# Mutating an antibody Fv against an Acinetobacter winged helix-turn-helix regulator

The target is a winged helix-turn-helix transcriptional regulator from Acinetobacter, or possibly one domain of it: MSTYTEIFDMMIFTLSQFAQSGKALNTKEIQNLLDVSQRTAQRICKELNESGWLEYRKVGREKLYSASVKTKELFKVAL

The starting binder is an antibody Fv: VH: EVQLVESGGGLVQPGRSLRLSCTASGFDISLHDMSWVRQAPGKGLEWVAEIRQQQGEIHTEYAESVKGRFTISRDDSKSIVYLQMNSLRTEDTALYYCTRLTQLRSPVHGRWYKAMKVWGKGTTVTVSS VL: DIQMTQSPSSVSASVGDRVTITCRASQSVSSYLNWYQQKPGKAPKLLIYAASSLRSGVPSRFSGSGSGTDFTLTISSLQPEDFASYFCQQILSYPYTFGGGTKVEME

Predicted structure:
């Protein structure tokens, strides 16, 4: 079964988009980038934050996620 | 709601210029590849131009038939993509669509593929004497 | 430039028929091939990407196959809403050329 591989691919793609854009993004834009449901986008961002790959700041009621140092170092080597 | 709305089409004489606008809502255009596709009356689809941004650098691509005459650009703060069309010819007569490309994962291939998932309704350009 | 040759240019069919549309590239595009549906007066809609992957929400009667230079779109049992024009597009290299289209019309 490749369910874990599919989730891994999605997580890696998500991190690559944060590293490539250099922007702080809300979950709506992640939803658009990944073409997934809002619930899935929220779950991805939450889990990546909890594991130290994304950080966020609050602006009003929104969480704006951005690449953590850990993510930046990862994609710095790959480039 | 993700939406693209084109405007700026009209009737112009050959050799004149026209600027098309594509107003985007529901997403940040700076994070996506954006394209123009045209369709002459009763004809098929023709890819025209693409604009993308990677690490702060703007990249553009053009069909050979429009190189040197058309310029794609964008204003991220207004959420608008432009197509400046100079030295228009009768063969440029078409319905011009704005599209957003999206990266879609294929579980069969395990790779990410571009596709034109979001389309506007188009704006008509007629180049006639 | 990679030319995309689509055939047939039109097909007359009845509801329930199996319809097959082919697309041939002038050089290999691997699986970088999309299919679009366009109804009269409407913008195109993405049906299939990566040669064989259905866009979410596309009915399972649509299928795509092929790799390299030869590709097929199949509608297993034509429905009234499937009367439309269909276009292939390669997305391997710029310019991202389209096929000439296939009009599927009621017999």
């Amino acid at each position: 079964m490749s369910t874990y591989t599919e989730i891994f691919d999605m997580m890696i793609f998500t991190l690559s988009q944060f590293a490539q854009s250099g922007k702080a993004l809300n979950t709506k834009e992640i939803q658009n980038l990944l073409d997934v449901s809002q619930r899935t986008a929220q779950r991805i961002c939450k889990e990546l934050n909890e594991s130290g790959w994304l950080e966020y700041r609050k602006v009003g009621r929104e969480k704006l996620y951005s690449a953590s140092v850990k993510t930046k170092e990862l994609f710095k080597v790959a480039l | 709601e993700v939406q693209l709305v084109e405007s700026g089409g009209g009737l112009v004489q050959p050799g004149r210029s026209l600027r098309l606008s594509c107003t985007a809502s529901g997403f940040d255009i700076s994070l996506h590849d954006m394209s123009w596709v045209r369709q002459a009356p009763g004809k098929g689809l023709e890819w025209v131009a693409e604009i993308r941004q990677q690490q702060g650098e703007i990249h553009t691509e053009y069909a050979e038939s429009v190189k040197g005459r058309f310029t794609i650009s964008r204003d991220d703060s207004k959420s608008i993509v432009y197509l400046q069309m100079n030295s228009l010819r009768t063969e440029d007569t078409a319905l011009y669509y704005c599209t957003r490309l999206t990266q879609l994962r294929s579980p069969v291939h395990g790779r990410w593929y571009k596709a034109m998932k979001v389309w506007g309704k188009g704006t008509t350009v007629t180049v006639s004497s | 430039d990679i030319q995309m040759t689509q055939s047939p240019s039109s097909v007359s069919a009845s509801v329930g028929d199996r319809v097959t549309i082919t697309c041939r590239a002038s050089q290999s595009v691997s699986s970088y091939l999309n299919w679009y549906q366009q109804k009269p007066g409407k913008a195109p809609k993405l049906l299939i990407y990566a040669a064989s992957s259905l866009r979410s929400g596309v009915p399972s009667r649509f299928s795509g196959s092929g790799s390299g230079t030869d590709f097929t779109l199949t509608i297993s049992s034509l429905q009234p809403e499937d009367f439309a024009s269909y276009f292939c597009q390669q997305i391997l290299s710029y310019p991202y050329t389209f096929g000439g289209g296939t009009k599927v019309e009621m017999e």

The site is mostly helical. It includes the target's acidic E6 and D9, hydrophobic M10 and F13, and polar Q17 and Q20, followed by a mixed stretch of K23, L25, E29, N32, L33 and D35. Of these, K23, L25 and D35 lie in loops.

Binder residues are marked VH or VL and numbered sequentially along each chain, without an antibody numbering scheme. All structures and binding outcomes here are computed, and none is measured. Each design is compared with the parent, the best design up to that point.

## The edges of CDR-H3 and CDR-H2

Problem 1. What happens with G to R at position 110 of VH, in CDR-H3?

Solution. Predicted binding is about the same, and the parent stays. Glycine has no steady target contact, while arginine reaches target M1. Touching a chain end, which is often mobile, may be worth little.

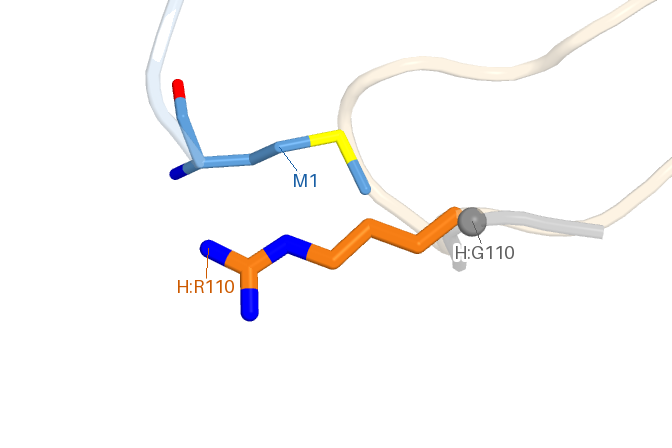
G to R at VH position 110 near target M1, with the old residue gray, the new one orange and the target blue. Here and below, any dashes link polar atoms that lie close in one sampled model; the text follows the consensus of the predictions, so the two can differ.

Problem 2. How does Q to I at position 54 of VH, in CDR-H2, fare?

Solution. The modelled interface holds level, and the mutation is not kept. Glutamine only grazes target Q20 and isoleucine finds no lasting partner, so little seems to be lost or gained.

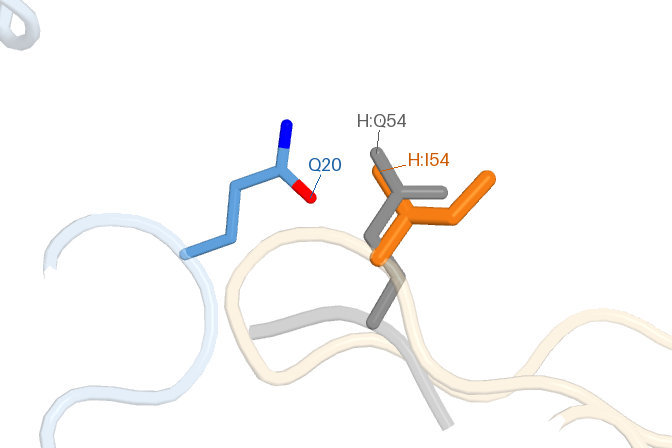
Q to I at VH position 54, with target Q20.

## The surfaces around target F13, K23 and D9

Problem 3. What follows from W to S at position 112 of VH, in CDR-H3?

Solution. The mutation is predicted to weaken binding and is dropped. Tryptophan lies against target M10 and F13, whereas the serine design cannot be placed with confidence. Serine probably suffers from having no ring to set against that phenylalanine.

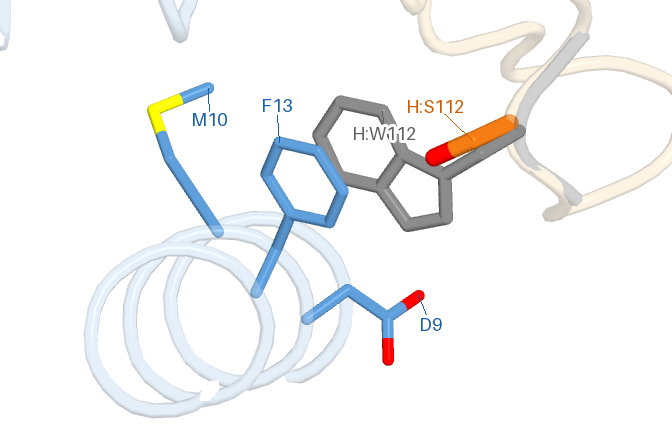
W to S at VH position 112, laid onto the parent's pose, with target D9, M10 and F13.

Problem 4. What does D to H at position 28 of VH, in CDR-H1, do?

Solution. It is predicted to destabilize the complex, so the parent stands. Aspartate forms a salt bridge with target K23 and a backbone hydrogen bond to target E29. With histidine the binding geometry is uncertain. Its ring may fit poorly where a compact polar side chain sits well.

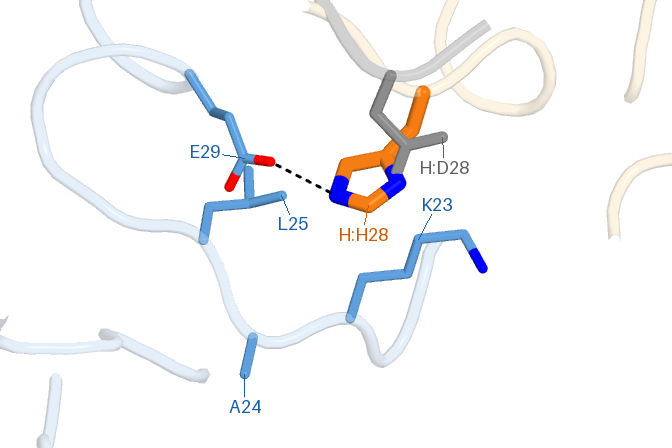
D to H at VH position 28, with target K23, L25 and E29.

Problem 5. VH takes D to N at position 28, Q to I at position 54 and, in CDR-H3, R to Y at position 105. What is the result?

Solution. The modelled interface deteriorates, and the set is discarded. It removes the charges behind the salt bridges from VH D28 to target K23 and from VH R105 to target D9. No reliable structure shows what replaces them, and no single mutation can be blamed.

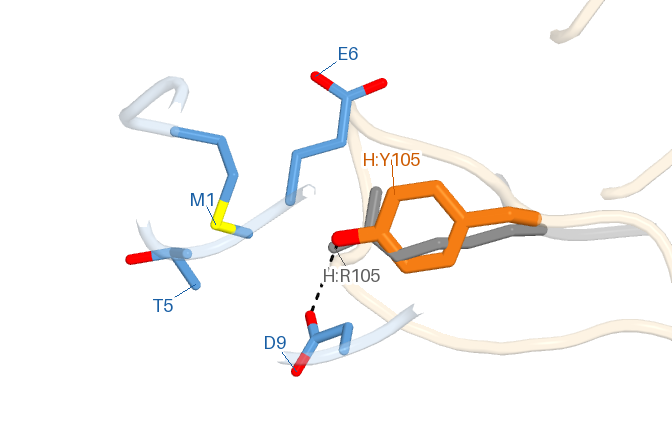
R to Y at VH position 105, with target M1, T5, E6 and D9.

Problem 6. VH takes Q to E at position 53 in CDR-H2, R to Y at position 105 and G to R at position 110. What is the result?

Solution. The combination is predicted to strengthen binding and becomes the parent. VH Q53 has no steady partner, but VH E53 forms a salt bridge with target K23. VH Y105 rests against target E6 and D9 as the arginine does, exchanging the salt bridge to D9 for a hydrogen bond. VH R110 meets target T5, and VH P107 gains contact with target E6. The new charge pair plausibly helps, though this comparison cannot divide the credit.

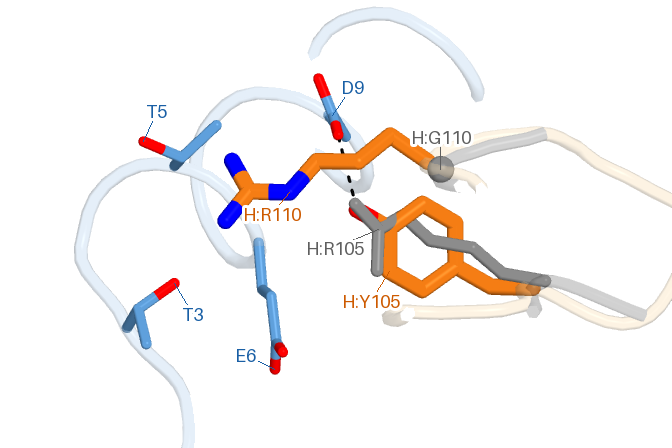
R to Y at VH position 105 and G to R at VH position 110, with target T3, T5, E6 and D9.

Problem 7. How does Q to L at position 103 of VH, in CDR-H3, fare?

Solution. Binding is predicted to stay much the same, and glutamine is retained. Both side chains lean on target F13, while the leucine design loses the contact between VH P107 and target E6. Extra hydrophobicity here brings no apparent net gain.

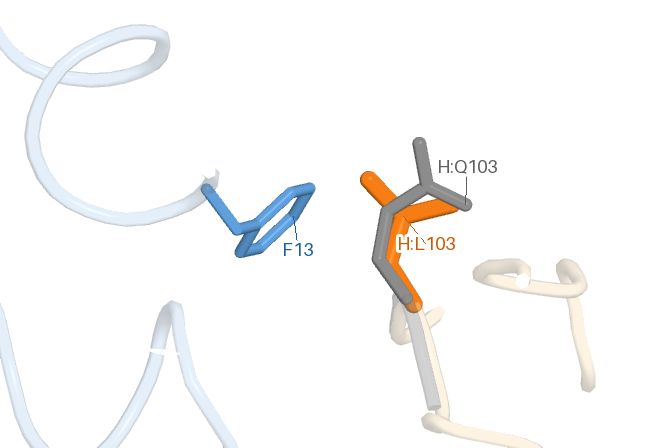
Q to L at VH position 103, with target F13.

Problem 8. What comes of D to K at position 28, E to L at position 53 and R to H at position 110, all in VH?

Solution. Together they are predicted to diminish binding sharply, and none is kept. In this parent, VH D28 sits near the like charge of target E29, VH E53 pairs with target K23, and VH R110 touches target T5. The new design has no dependable placement. Removing both acids and adding a lysine near target K23 is a plausible cause, but the mutations are not separated.

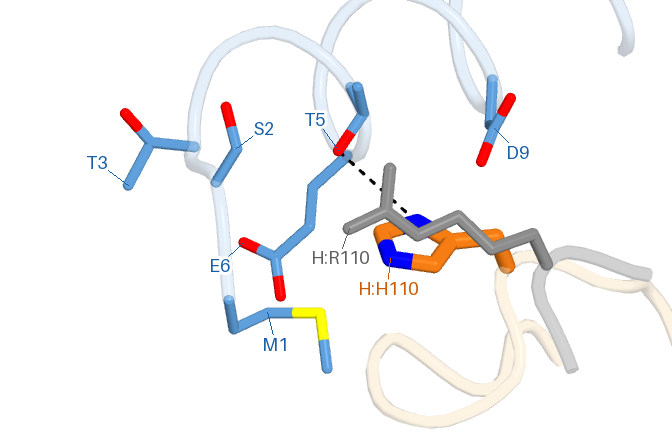
R to H at VH position 110, with target residues including M1, T5, E6 and D9.

Problem 9. What does W to S at position 112 of VH do in the current parent?

Solution. The modelled interface deteriorates greatly, and the parent stays. Tryptophan still covers target M10 and F13, and serine again leaves the arrangement unresolved. The parent's other mutations evidently cannot make up for so small a side chain here.

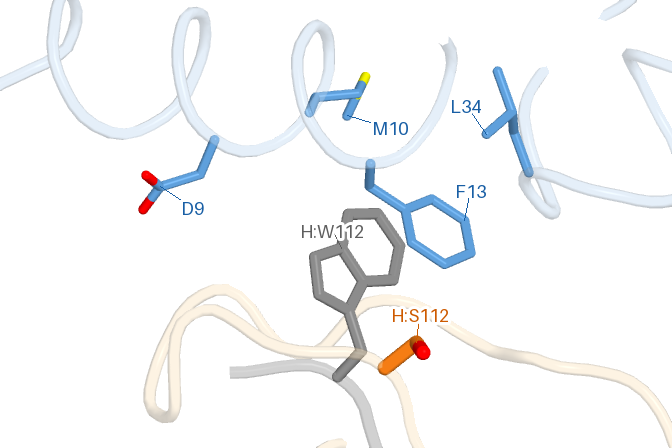
W to S at VH position 112, with target D9, M10, F13 and L34.

## CDR-H1 and the neighboring heavy-chain loops

Problem 10. VH takes S to Y at position 30 and L to I at position 31 in CDR-H1, with R to H at position 100 in CDR-H3. What happens?

Solution. The set is predicted to destabilize the complex severely and is dropped. In the parent, VH S30 hydrogen-bonds to target K23, VH L31 nestles against target K23, L25 and E29, and VH R100 brushes target N32. The new contacts cannot be assigned reliably. A bulky tyrosine or a beta-branched isoleucine may disturb the close fit of CDR-H1.

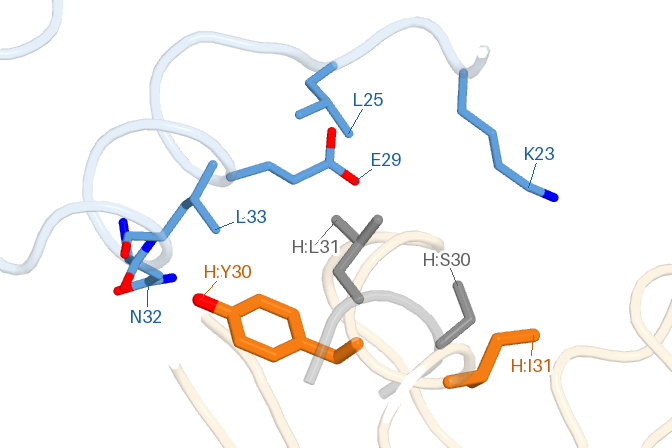
S to Y at VH position 30 and L to I at VH position 31, with target K23, L25, E29, N32 and L33.

Problem 11. What follows from G to L at position 26, D to I at position 28 and S to R at position 30, all in CDR-H1 of VH?

Solution. These mutations are predicted to weaken binding greatly, leaving the parent in place. There, VH G26 makes a backbone hydrogen bond to target N32, VH D28 lies near target E29, and VH S30 bonds to target K23. No trustworthy pose emerges for the new design. Arginine could repel the lysine, and replacing glycine could strain the loop, but neither effect is isolated.

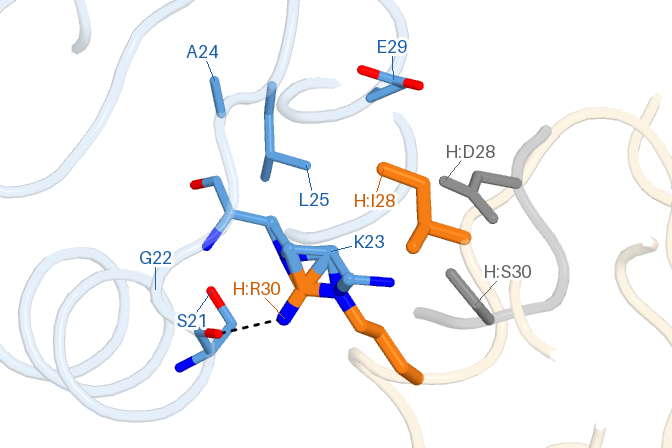
D to I at VH position 28 and S to R at VH position 30, with target residues including K23, L25 and E29.

Problem 12. What happens with R to G at position 110 of VH?

Solution. This reversal is predicted to diminish binding, so arginine stays. Its contact with target T5 gives way to glancing contacts with target M1 and D9. Arginine therefore contributes in this parent, although it is neutral in the first design. Its value may depend on its companions, perhaps the nearby VH Y105.

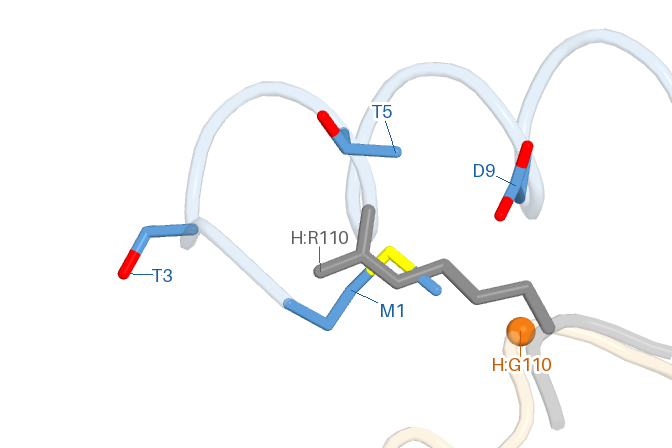
R to G at VH position 110, with target M1, T3, T5 and D9.

Problem 13. VH takes S to D at position 30 and H to L at position 32 in CDR-H1, with E to R at position 53. How does it fare?

Solution. The modelled interface deteriorates sharply, and the set is discarded. In the parent, VH S30 and VH E53 both engage target K23, while VH H32 lies against target N32 and L33. The new pose is uncertain. Arginine would put a positive charge where an acid pairs with the lysine, a likely penalty, though the other mutations may also matter.

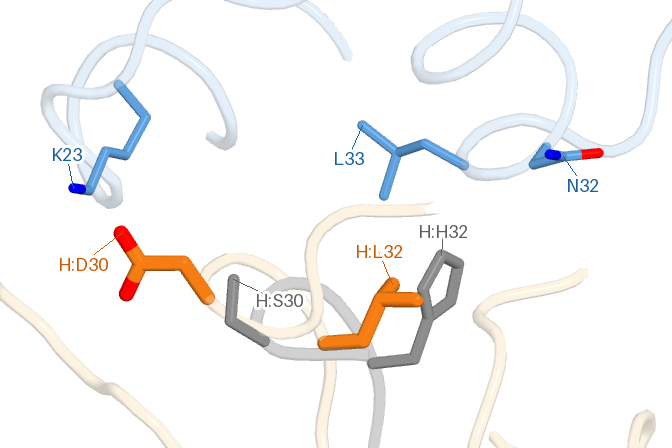
S to D at VH position 30 and H to L at VH position 32, with target K23, N32 and L33.

## The target surface from F13 to E29

Problem 14. What does Q to T at position 55 of VH, in CDR-H2, do?

Solution. It is predicted to destabilize the complex greatly and is not kept. Glutamine only skims target Q20, and the threonine design has no well-defined placement. The contacts do not explain so large an effect.

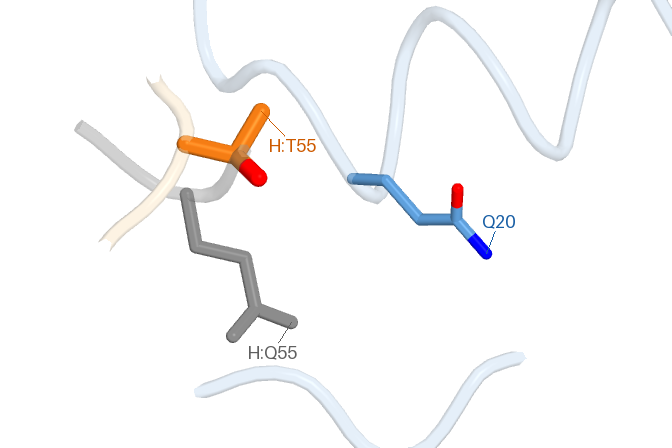
Q to T at VH position 55, with target Q20.

Problem 15. VH takes Q to R at position 103 and W to S at position 112, while VL takes I to L at position 91 in CDR-L3. What is the result?

Solution. The combination is predicted to weaken binding severely, so the parent stands. VH Q103 and VH W112 both contact target F13, whereas VL I91 has no steady target contact. The new geometry is unreliable. Serine alone causes a large predicted loss in this parent and could account for the result, leaving the other effects unknown.

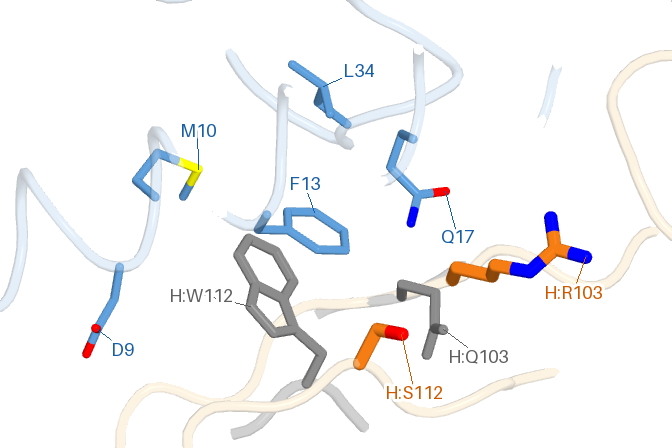
Q to R at VH position 103 and W to S at VH position 112, with target residues including M10, F13 and Q17.

Problem 16. What follows from W to H at position 112 of VH?

Solution. The mutation is predicted to boost binding greatly, and this design becomes the parent. Histidine keeps the contact with target F13 and gives up target M10. Elsewhere, VH Q55 gains a backbone-to-backbone hydrogen bond with target Q20. Against that, VH L31 loses target K23, VH P107 loses target E6, and framework residue VH R74 approaches the like charge of target K23.

Set beside serine, this suggests that a ring against target F13 matters more than bulk. The smaller ring may let the Fv settle into a better position.

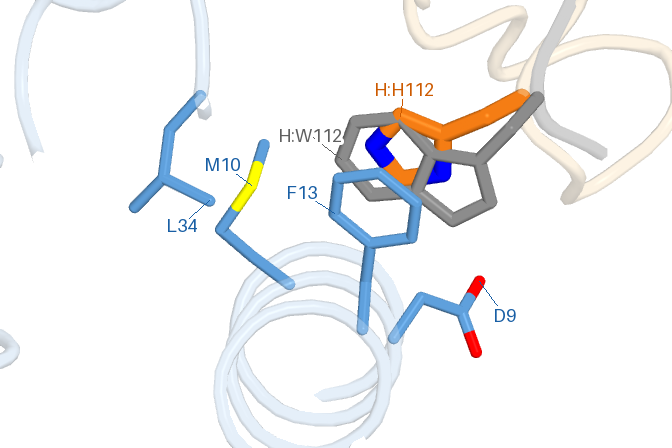
W to H at VH position 112, with target D9, M10, F13 and L34.

Problem 17. How does D to N at position 28 of VH fare on its own?

Solution. It is predicted to stabilize the complex and is carried forward. Aspartate holds a negative charge near target E29, while asparagine rests against that glutamate and hydrogen-bonds to it. The amide probably relieves repulsion while preserving size and shape. The same mutation is part of the fifth design, so a loss for a group in one parent need not rule out its members in another.

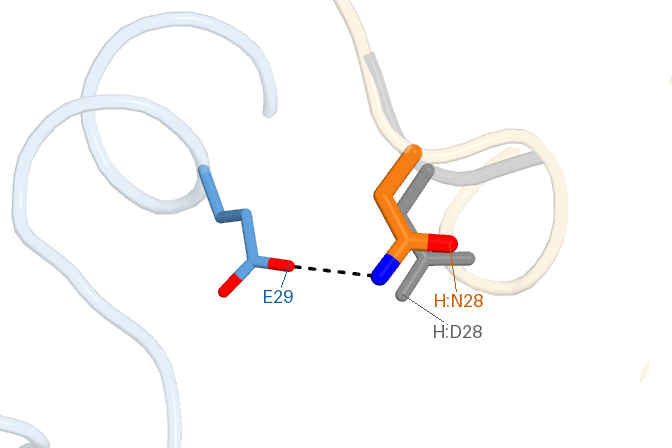
D to N at VH position 28, with target E29.

Problem 18. What happens with E to W at position 53 of VH?

Solution. The modelled interface deteriorates, and glutamate stays. Tryptophan lies against target K23 but cannot form the salt bridge, and the backbone hydrogen bond between VH Q55 and target Q20 disappears. Charge pairing appears to suit this spot better than a large aromatic surface.

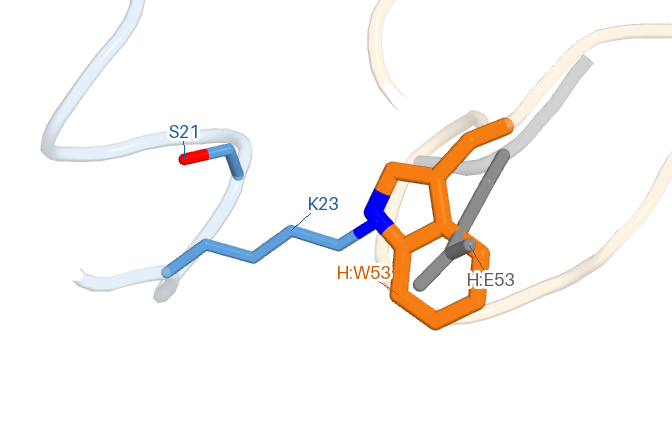
E to W at VH position 53, with target S21 and K23.

## The whole interface

The best design overall is the seventeenth: VH: EVQLVESGGGLVQPGRSLRLSCTASGFNISLHDMSWVRQAPGKGLEWVAEIREQQGEIHTEYAESVKGRFTISRDDSKSIVYLQMNSLRTEDTALYYCTRLTQLYSPVHRRHYKAMKVWGKGTTVTVSS VL: DIQMTQSPSSVSASVGDRVTITCRASQSVSSYLNWYQQKPGKAPKLLIYAASSLRSGVPSRFSGSGSGTDFTLTISSLQPEDFASYFCQQILSYPYTFGGGTKVEME

Its VH carries D to N at position 28, Q to E at position 53, R to Y at position 105, G to R at position 110 and W to H at position 112, and its VL is unchanged. Its interface is modelled with confidence, and its predicted binding is far better than that of the starting Fv.

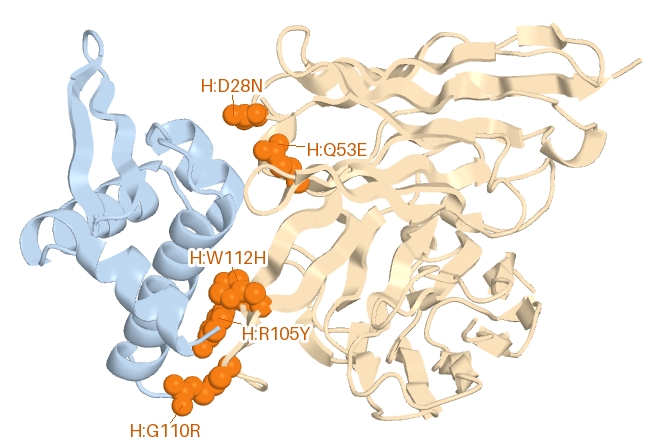
The whole final complex, with the target pale blue, the binder pale orange and the side chains that differ from the start as orange spheres.

The predictions favor an interface carried by the three VH loops. In CDR-H1, they favor a compact neutral hydrogen-bond donor, VH N28, opposite target E29. Around it, VH G26 and VH S30 hydrogen-bond to target N32 and K23 respectively, while VH L31 and VH H32 cover target L25, E29, N32 and L33. In CDR-H2, they favor an acid, VH E53, for target K23, with VH Q55 retained beside target Q20.

In CDR-H3, the clearest preference is for a modest ring, VH H112, against target F13, which either glutamine or leucine at VH position 103 can also touch. In the final model, VH Y105 hydrogen-bonds to target D9, and the positive VH R110 and VH K117 form salt bridges with target D9 and D35 respectively.

In VH, the predictions disfavor serine at position 112, histidine at 28, tryptophan at 53, threonine at 55 and a return to glycine at 110. New positive side chains facing target K23 also look unfavorable, though that evidence comes only from combined mutations.